Client: What is the target, and where does the binder sit?

Consultant: It is a DUF4440 domain-containing protein from Rhodobacterales. The site spans its N-terminal helix, neighboring strands and loops, which a 93-residue minibinder meets mainly through its second helix.

Client: Here is the target sequence: MTDAAKFWAKLWDLEERFWTEGADAARRMSAKGAVFVLPYPAGILQGDMVFREKDVAQRWRSVVMTERYLQRQGHIAVLAYRVSAERSDDPIYEALCTSTYLLDDENWLRLSHQQNPLAPIAT

And the starting binder: NVMTTEELAKEAAELMATIERLLDMVDKLPDSEEADDLFIQLENVKPDVKHIQFRLRVIGKMSPAQEKESSEQANKAYDKLMELKARVEKLAQ

Here is the predicted structure of the unmutated complex.
Amino acid sequence: MTDAAKFWAKLWDLEERFWTEGADAARRMSAKGAVFVLPYPAGILQGDMVFREKDVAQRWRSVVMTERYLQRQGHIAVLAYRVSAERSDDPIYEALCTSTYLLDDENWLRLSHQQNPLAPIAT
Amino acid sequence: NVMTTEELAKEAAELMATIERLLDMVDKLPDSEEADDLFIQLENVKPDVKHIQFRLRVIGKMSPAQEKESSEQANKAYDKLMELKARVEKLAQ
Repeated sequence: MTDAAKFWAKLWDLEERFWTEGADAARRMSAKGAVFVLPYPAGILQGDMVFREKDVAQRWRSVVMTERYLQRQGHIAVLAYRVSAERSDDPIYEALCTSTYLLDDENWLRLSHQQNPLAPIAT
Repeated sequence: NVMTTEELAKEAAELMATIERLLDMVDKLPDSEEADDLFIQLENVKPDVKHIQFRLRVIGKMSPAQEKESSEQANKAYDKLMELKARVEKLAQ
């Protein structure tokens, strides 16, 4: 496995852990001034406020990320994907997402994240 | 062709097994741009199959509409996987 393939796998692992490991892990994987754009009512958040918001970095039980794209330009990498997430007692959550990572002193840190929720699945 | 919930569970398991076998073959190849592309594309088929398994786990018995949607997803994954399988086998010669 080449360095490019290892990098690709690393970034998708970081993104999955954002959804599943909770606020403390998400904070450690994010830049200090990270900007999140989340569905109402959370809205646009920056910095420490991002990880105090209940709907940010909730510990989802499991997620699947489909339609995955990764674009790297030097020290910047952009991920785009569709997420399907589940947790006990809630409907399946689906959204189109982006995350931007910045390489900072050998660590890839999430600089921004956006969720564009999809309509509920019809029953 | 629309598969039942039980048929989808079997089909998804078979697709995952094939994906993992092809990923193992790619891992044993010499490094190259083609091997990297095959790894990434195989890893991108995997979530489409995992999504079927995810829905089966969360929903249980699917409605006819859900079965149709998941069957289309499985058929698309199968077609892509057969294309990638041919590329892996050619590179491994």

How should I read the comparisons?

Consultant: All structures and shifts in binding here are computed, not measured. Each design is made from, and compared with, the best so far: the incumbent.

Client: Start with N44L. The binder's N44 rests against target W8 and hydrogen-bonds to target R68.

Consultant: The predicted effect is positive, so this becomes the incumbent. Leucine gives up the hydrogen bond and packs against both residues. The tryptophan ring and the arginine's hydrocarbon stem probably suit a nonpolar neighbor.

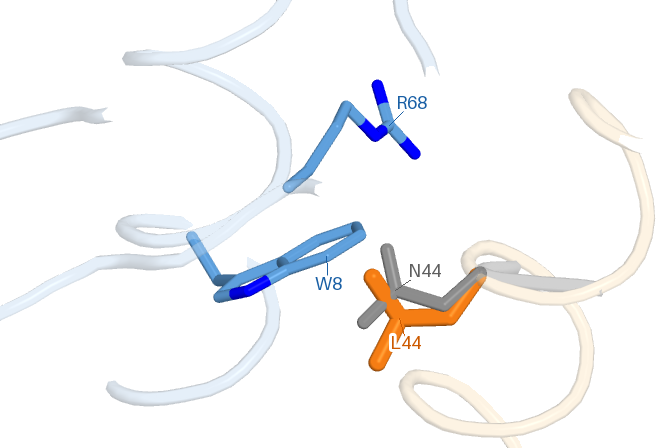
N44L beside target W8 and R68, with the old side chain gray, the new one orange and target residues blue. Throughout, dashed lines are the polar contacts of just the one model drawn; the text goes by what most predictions agree on, which may be fewer bonds.

Client: What about F39I? That phenylalanine touches target M1, A5, W8 and A9.

Consultant: It is predicted to bind more weakly, so F39 stays. Isoleucine only grazes A5, and binder D31 and D36 lose hydrogen bonds to the target's N-terminal backbone. The smaller, branched side chain apparently cannot span this patch.

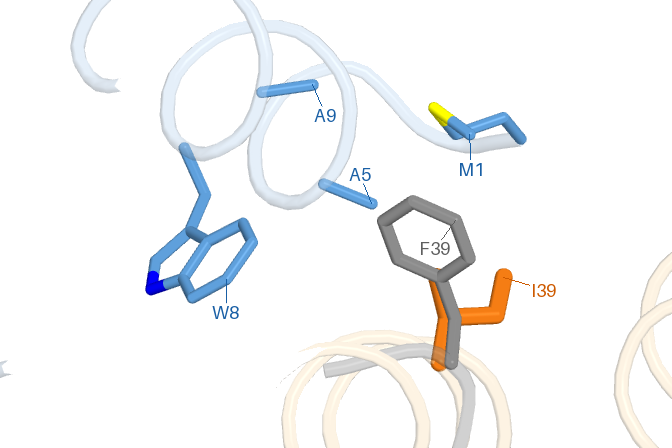
F39I with target M1, A5, W8 and A9.

Client: P47G replaces a second-helix proline lying against target T66. How does it fare?

Consultant: It scores above the incumbent and is carried forward. Glycine only brushes target V64, M65, T66 and R68, while binder H51 gains contact with T66. Proline disrupts helical hydrogen bonding, so removing it may let the helix settle.

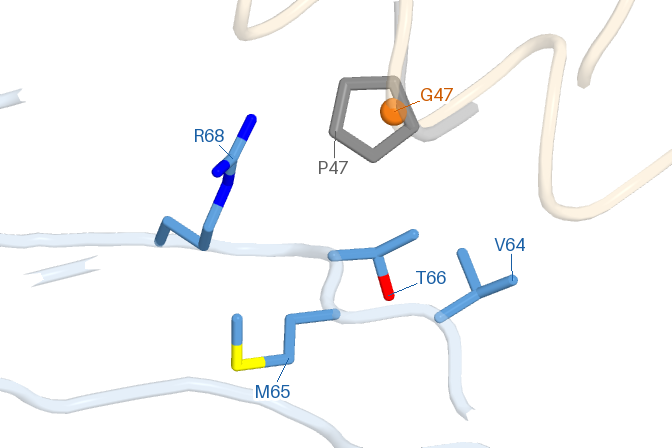
P47G with target V64, M65, T66 and R68.

Client: And F54M? The ring covers target V64, S84, A85, E86 and I92.

Consultant: The predicted effect is neutral, and F54 remains. Methionine trades A85 for target V63, while binder H51 and I59 lose their packing against target T66 and I92, respectively. A flexible hydrophobic chain seems an adequate substitute.

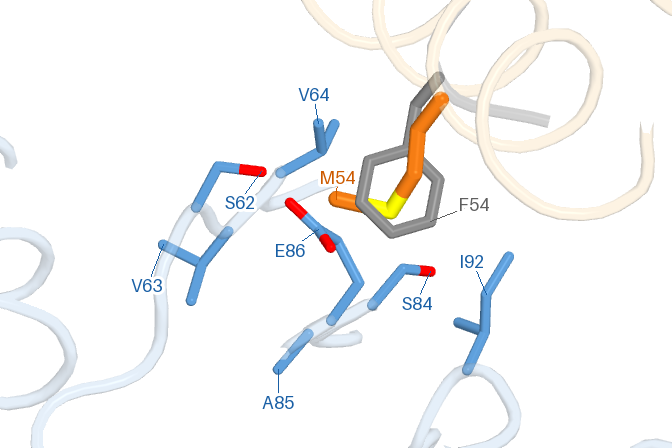
F54M with target S62, V63, V64, S84, A85, E86 and I92.

Client: D48N changes a second-helix aspartate that just reaches target T66. What happens?

Consultant: It scores level with the incumbent and is set aside. Asparagine makes the same faint contact, suggesting the charge matters little here.

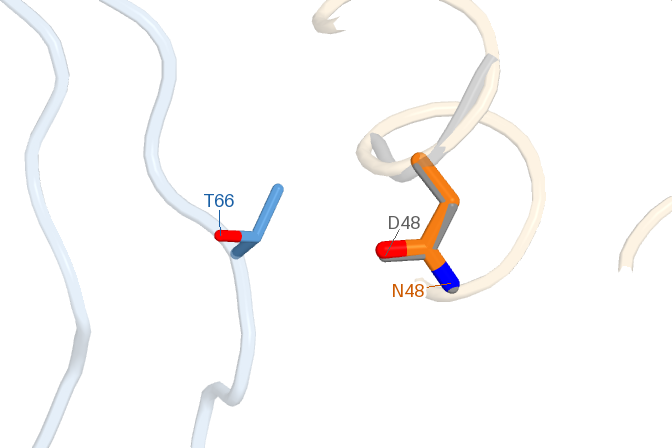
D48N with target T66.

Client: In the third helix, Q66 skims target I121 and A122. What does Q66V do?

Consultant: Predicted binding is about the same, so Q66 stays. Valine lightly touches I121 alone; the position is probably too peripheral for this swap to register.

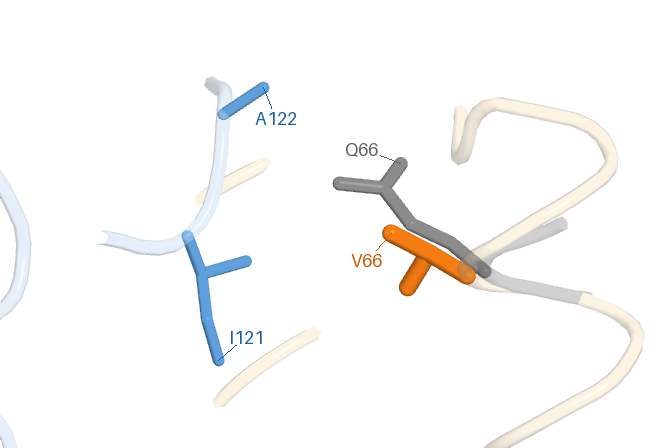
Q66V with target I121 and A122.

Client: How about E43T? The glutamate lies against target W8, and its backbone hydrogen-bonds to target R68.

Consultant: The predicted effect is negative, and E43 is kept. Threonine retains both contacts, so they don't explain the drop. Losing negative charge near R68 may contribute, as may threonine's poorer fit in helices.

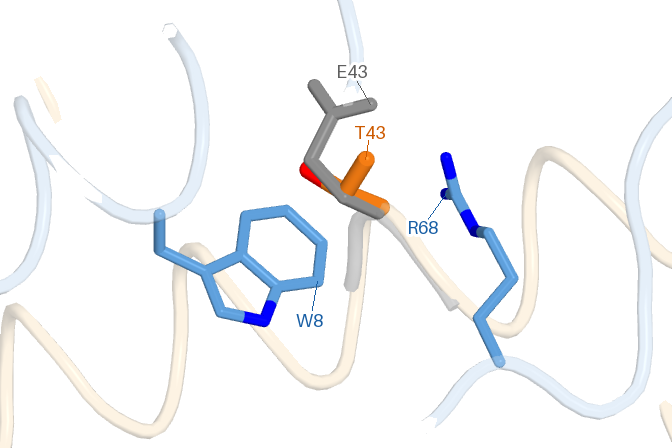
E43T with target W8 and R68.

Client: F54L returns to the ring covering the target's strands around V64 and I92. What is the result?

Consultant: A tie, leaving the incumbent in place. Leucine keeps the ring's partners except target A85, and binder H51 and I59 lose the same contacts as with methionine. The patch appears to accept several sizable hydrophobic side chains.

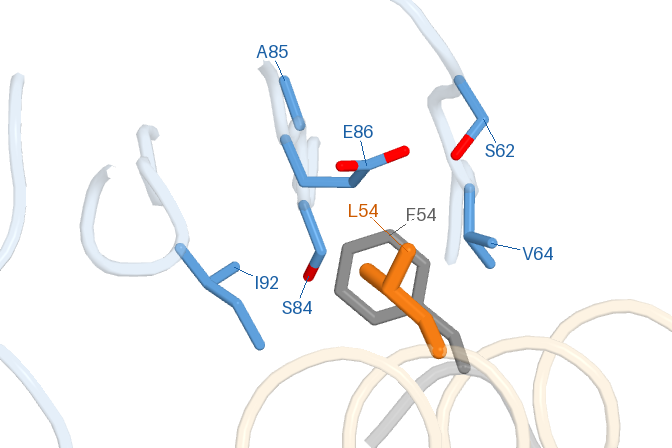
F54L with target S62, V64, S84, A85, E86 and I92.

Client: What of T4N/E72A, in a binder loop and the third helix? Neither original residue has a lasting target contact.

Consultant: Together they leave predicted binding essentially unchanged and are not retained. Neither replacement engages the target, which likely explains it.

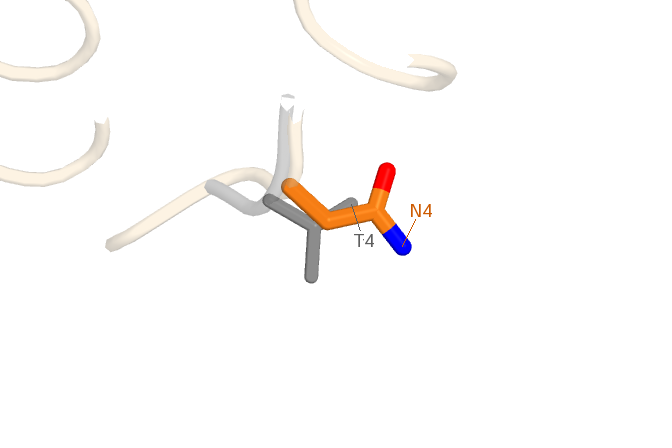
T4N, with no target residue near enough to draw.

Client: And I40Y, where the isoleucine leans on target W8?

Consultant: This design scores alongside the incumbent, which stands. Tyrosine reaches target A5 as well as W8. However, binder L44 loses W8, and binder D36 loses A5 and its hydrogen bond to the backbone of target T2. Gains and losses may cancel.

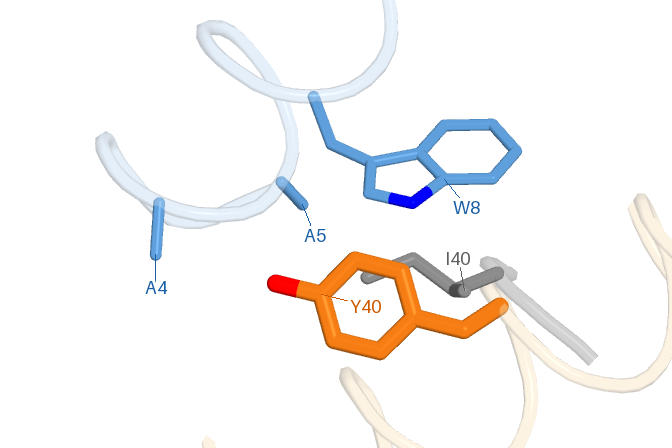
I40Y with target A4, A5 and W8.

Client: L44Q swaps the leucine lying against target W8 and R68. How does it compare?

Consultant: It is predicted to bind far more weakly, so L44 stays. Glutamine hydrogen-bonds to R68's backbone but loses the packing against both residues. As with asparagine, a polar bond seems a poor substitute for nonpolar contact here.

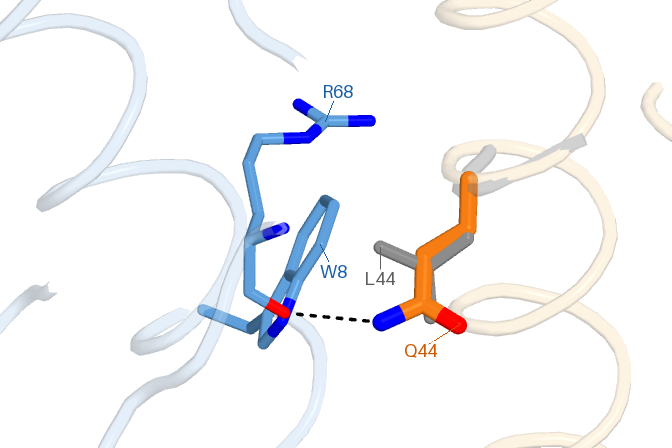
L44Q with target W8 and R68.

Client: What about E43L, at the glutamate touching target W8 and R68?

Consultant: It scores far below the incumbent and is dropped. Leucine keeps the W8 packing and backbone bond, but binder F39 parts from W8, binder I59 from target I92, and binder D36 from target T2's backbone. Replacing the acid with a hydrophobic group may unsettle the wider interface.

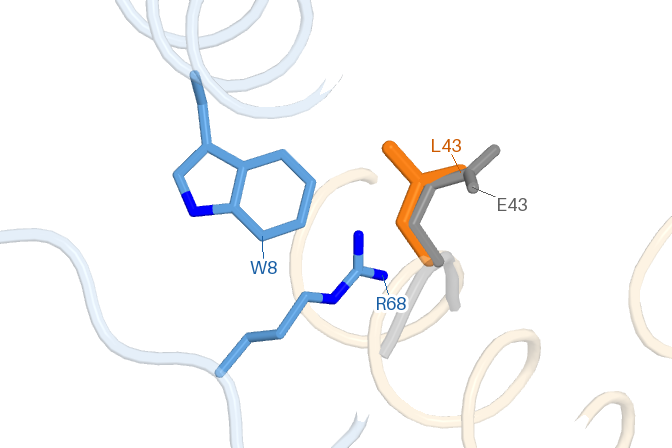
E43L with target W8 and R68.

Client: G47E adds a side chain where glycine hardly reaches target V64, M65, T66 and R68. What follows?

Consultant: The predicted effect is neutral, so glycine remains. Glutamate packs against all of them, hydrogen-bonds to M65's backbone and forms a salt bridge with R68, while binder E43 loses its backbone bond to R68. That loss, and the cost of stripping water from a charge, may offset the gains.

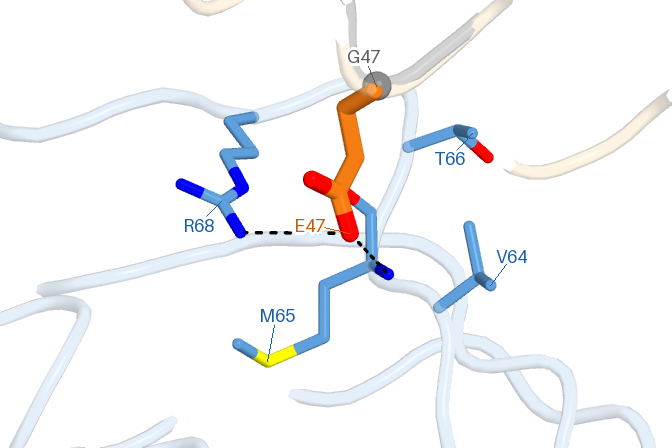
G47E with target V64, M65, T66 and R68.

Client: And I40L, again replacing the isoleucine against target W8?

Consultant: The design is predicted to bind more weakly, and I40 stays. Leucine still touches W8, but binder D36 and L44 lose the same contacts as with tyrosine. Those losses alone therefore don't explain it; perhaps leucine lacks tyrosine's compensating reach to target A5.

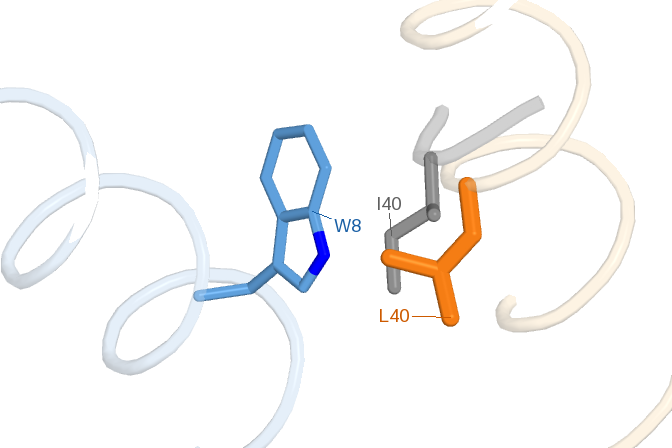
I40L with target W8.

Client: I40V/R57P alters that same W8 contact and a second-helix arginine that hydrogen-bonds to target S62. How does the pair do?

Consultant: Its predicted effect is negative, so neither is kept. Valine holds W8, proline makes no stable target contact, and binder V58 and I59 lose target I92, with V58 also leaving target E86. Proline plausibly distorts the helix, but neither change is isolated.

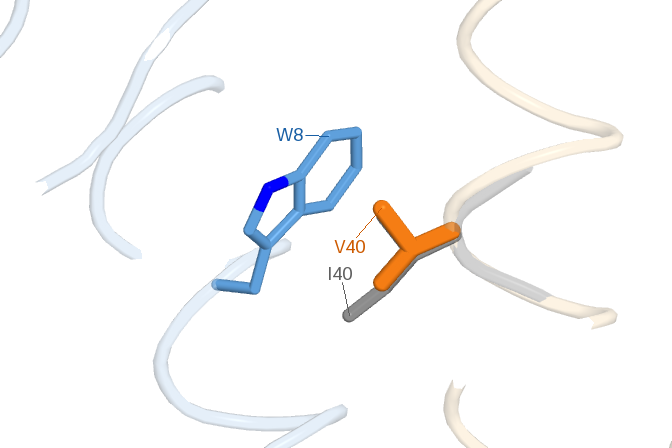
I40V with target W8.

Client: What about G47A/R55K? Glycine brushes target V64, M65, T66 and R68, and the second-helix arginine grazes target I121.

Consultant: This design is predicted to bind more tightly and becomes the incumbent. Alanine's contacts remain light, while lysine packs against I121. Binder I59 gains target T123, and binder Q66 hydrogen-bonds to target A122's backbone. Alanine may steady the helix and lysine may fit the target's C-terminal tail better, but the credit cannot be divided.

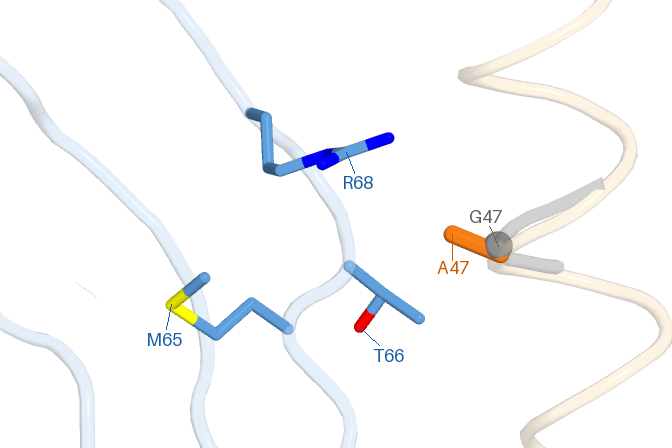
G47A with target M65, T66 and R68.

Client: E43D shortens the glutamate that meets target W8 and, through its backbone, target R68. What is the effect?

Consultant: It scores even with the incumbent, so E43 remains. Aspartate keeps the backbone bond, hydrogen-bonds to W8 and forms a salt bridge with R68, though binder F39 loses W8. Preserving the charge probably makes this tolerable.

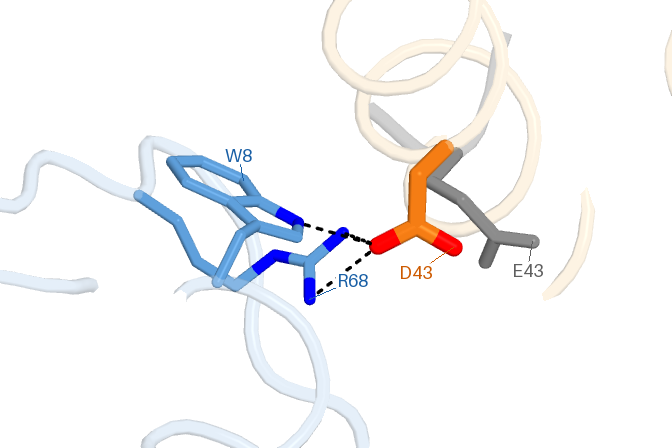
E43D with target W8 and R68.

Client: And E43Y, replacing that glutamate beside target W8 and R68 with a ring?

Consultant: It scores below the incumbent and is discarded. Tyrosine lies against W8, but the backbone bond to R68 goes, as does binder D36's bond to target T2's backbone. This again suggests a preference for an acid.

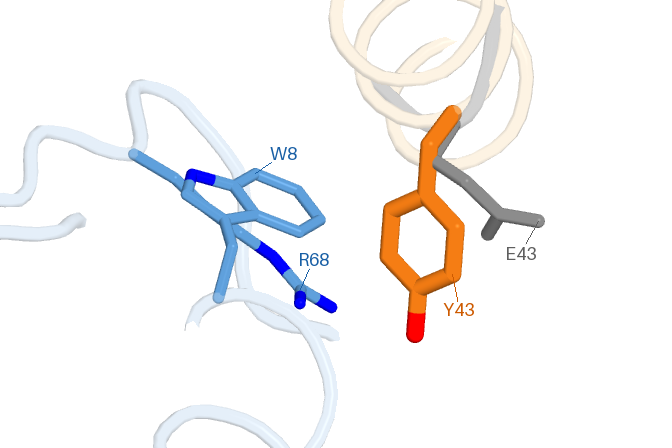
E43Y with target W8 and R68.

Client: How does S32N/E43D fare? The loop serine skims target T2, and the glutamate contacts target W8 and R68.

Consultant: Predicted binding holds steady, and the incumbent stands. Asparagine also only skims T2, while aspartate makes the same bonds as it does alone, with binder F39 again losing W8. S32N appears to add little.

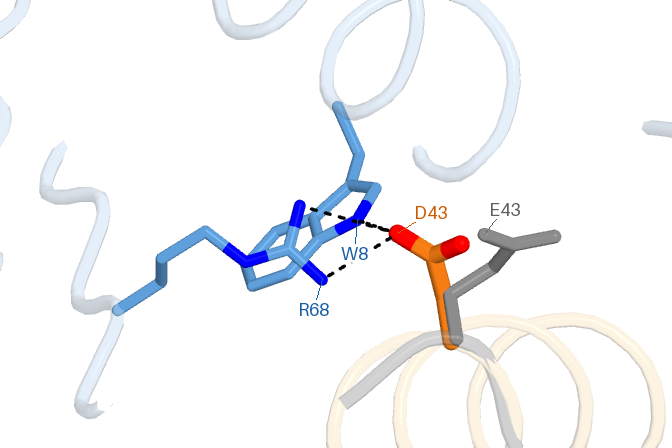
E43D, from S32N/E43D, with target W8 and R68.

Client: Which design is best overall?

Consultant: The one carrying N44L/P47A/R55K relative to the start. It is predicted to bind far more tightly than the starting binder, and its interface is modelled with confidence.

Its sequence is: NVMTTEELAKEAAELMATIERLLDMVDKLPDSEEADDLFIQLELVKADVKHIQFKLRVIGKMSPAQEKESSEQANKAYDKLMELKARVEKLAQ

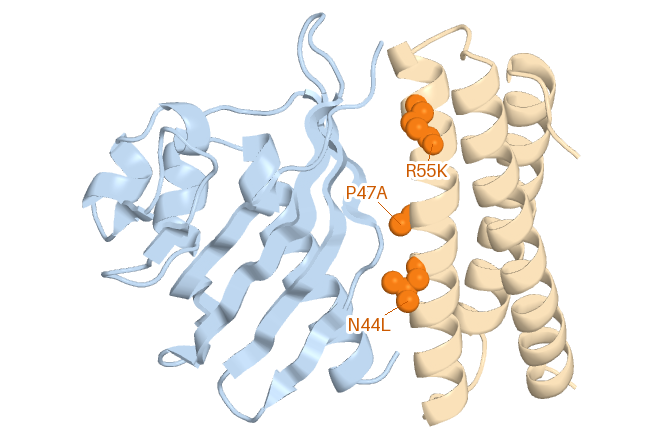
The final complex, with the target pale blue, the binder pale orange and side chains that differ from the start as orange spheres.

Client: What does this target want from a binder?

Consultant: The predictions favor a helix that surrounds target W8 with nonpolar side chains: a broad ring at binder position 39, isoleucine at 40, where tyrosine is tolerated, and leucine at 44. Beside target R68, they favor glutamate or aspartate at binder position 43. Against the strands, binder position 54 accepts phenylalanine, methionine or leucine, and a small residue suffices at 47, best as alanine paired with K55.

In the final model, binder D31 and D36 hold the target's N-terminus, binder H51, R57 and V58 meet its strands, and binder K55, I59 and Q66 reach its tail, though these contacts' individual worth is largely untested.

The predictions argue against proline in the contact helix, polar amides at 44, losing the acid at 43, isoleucine at 39 and leucine at 40. They favor preserving the packing around target W8 over trading it for a hydrogen bond.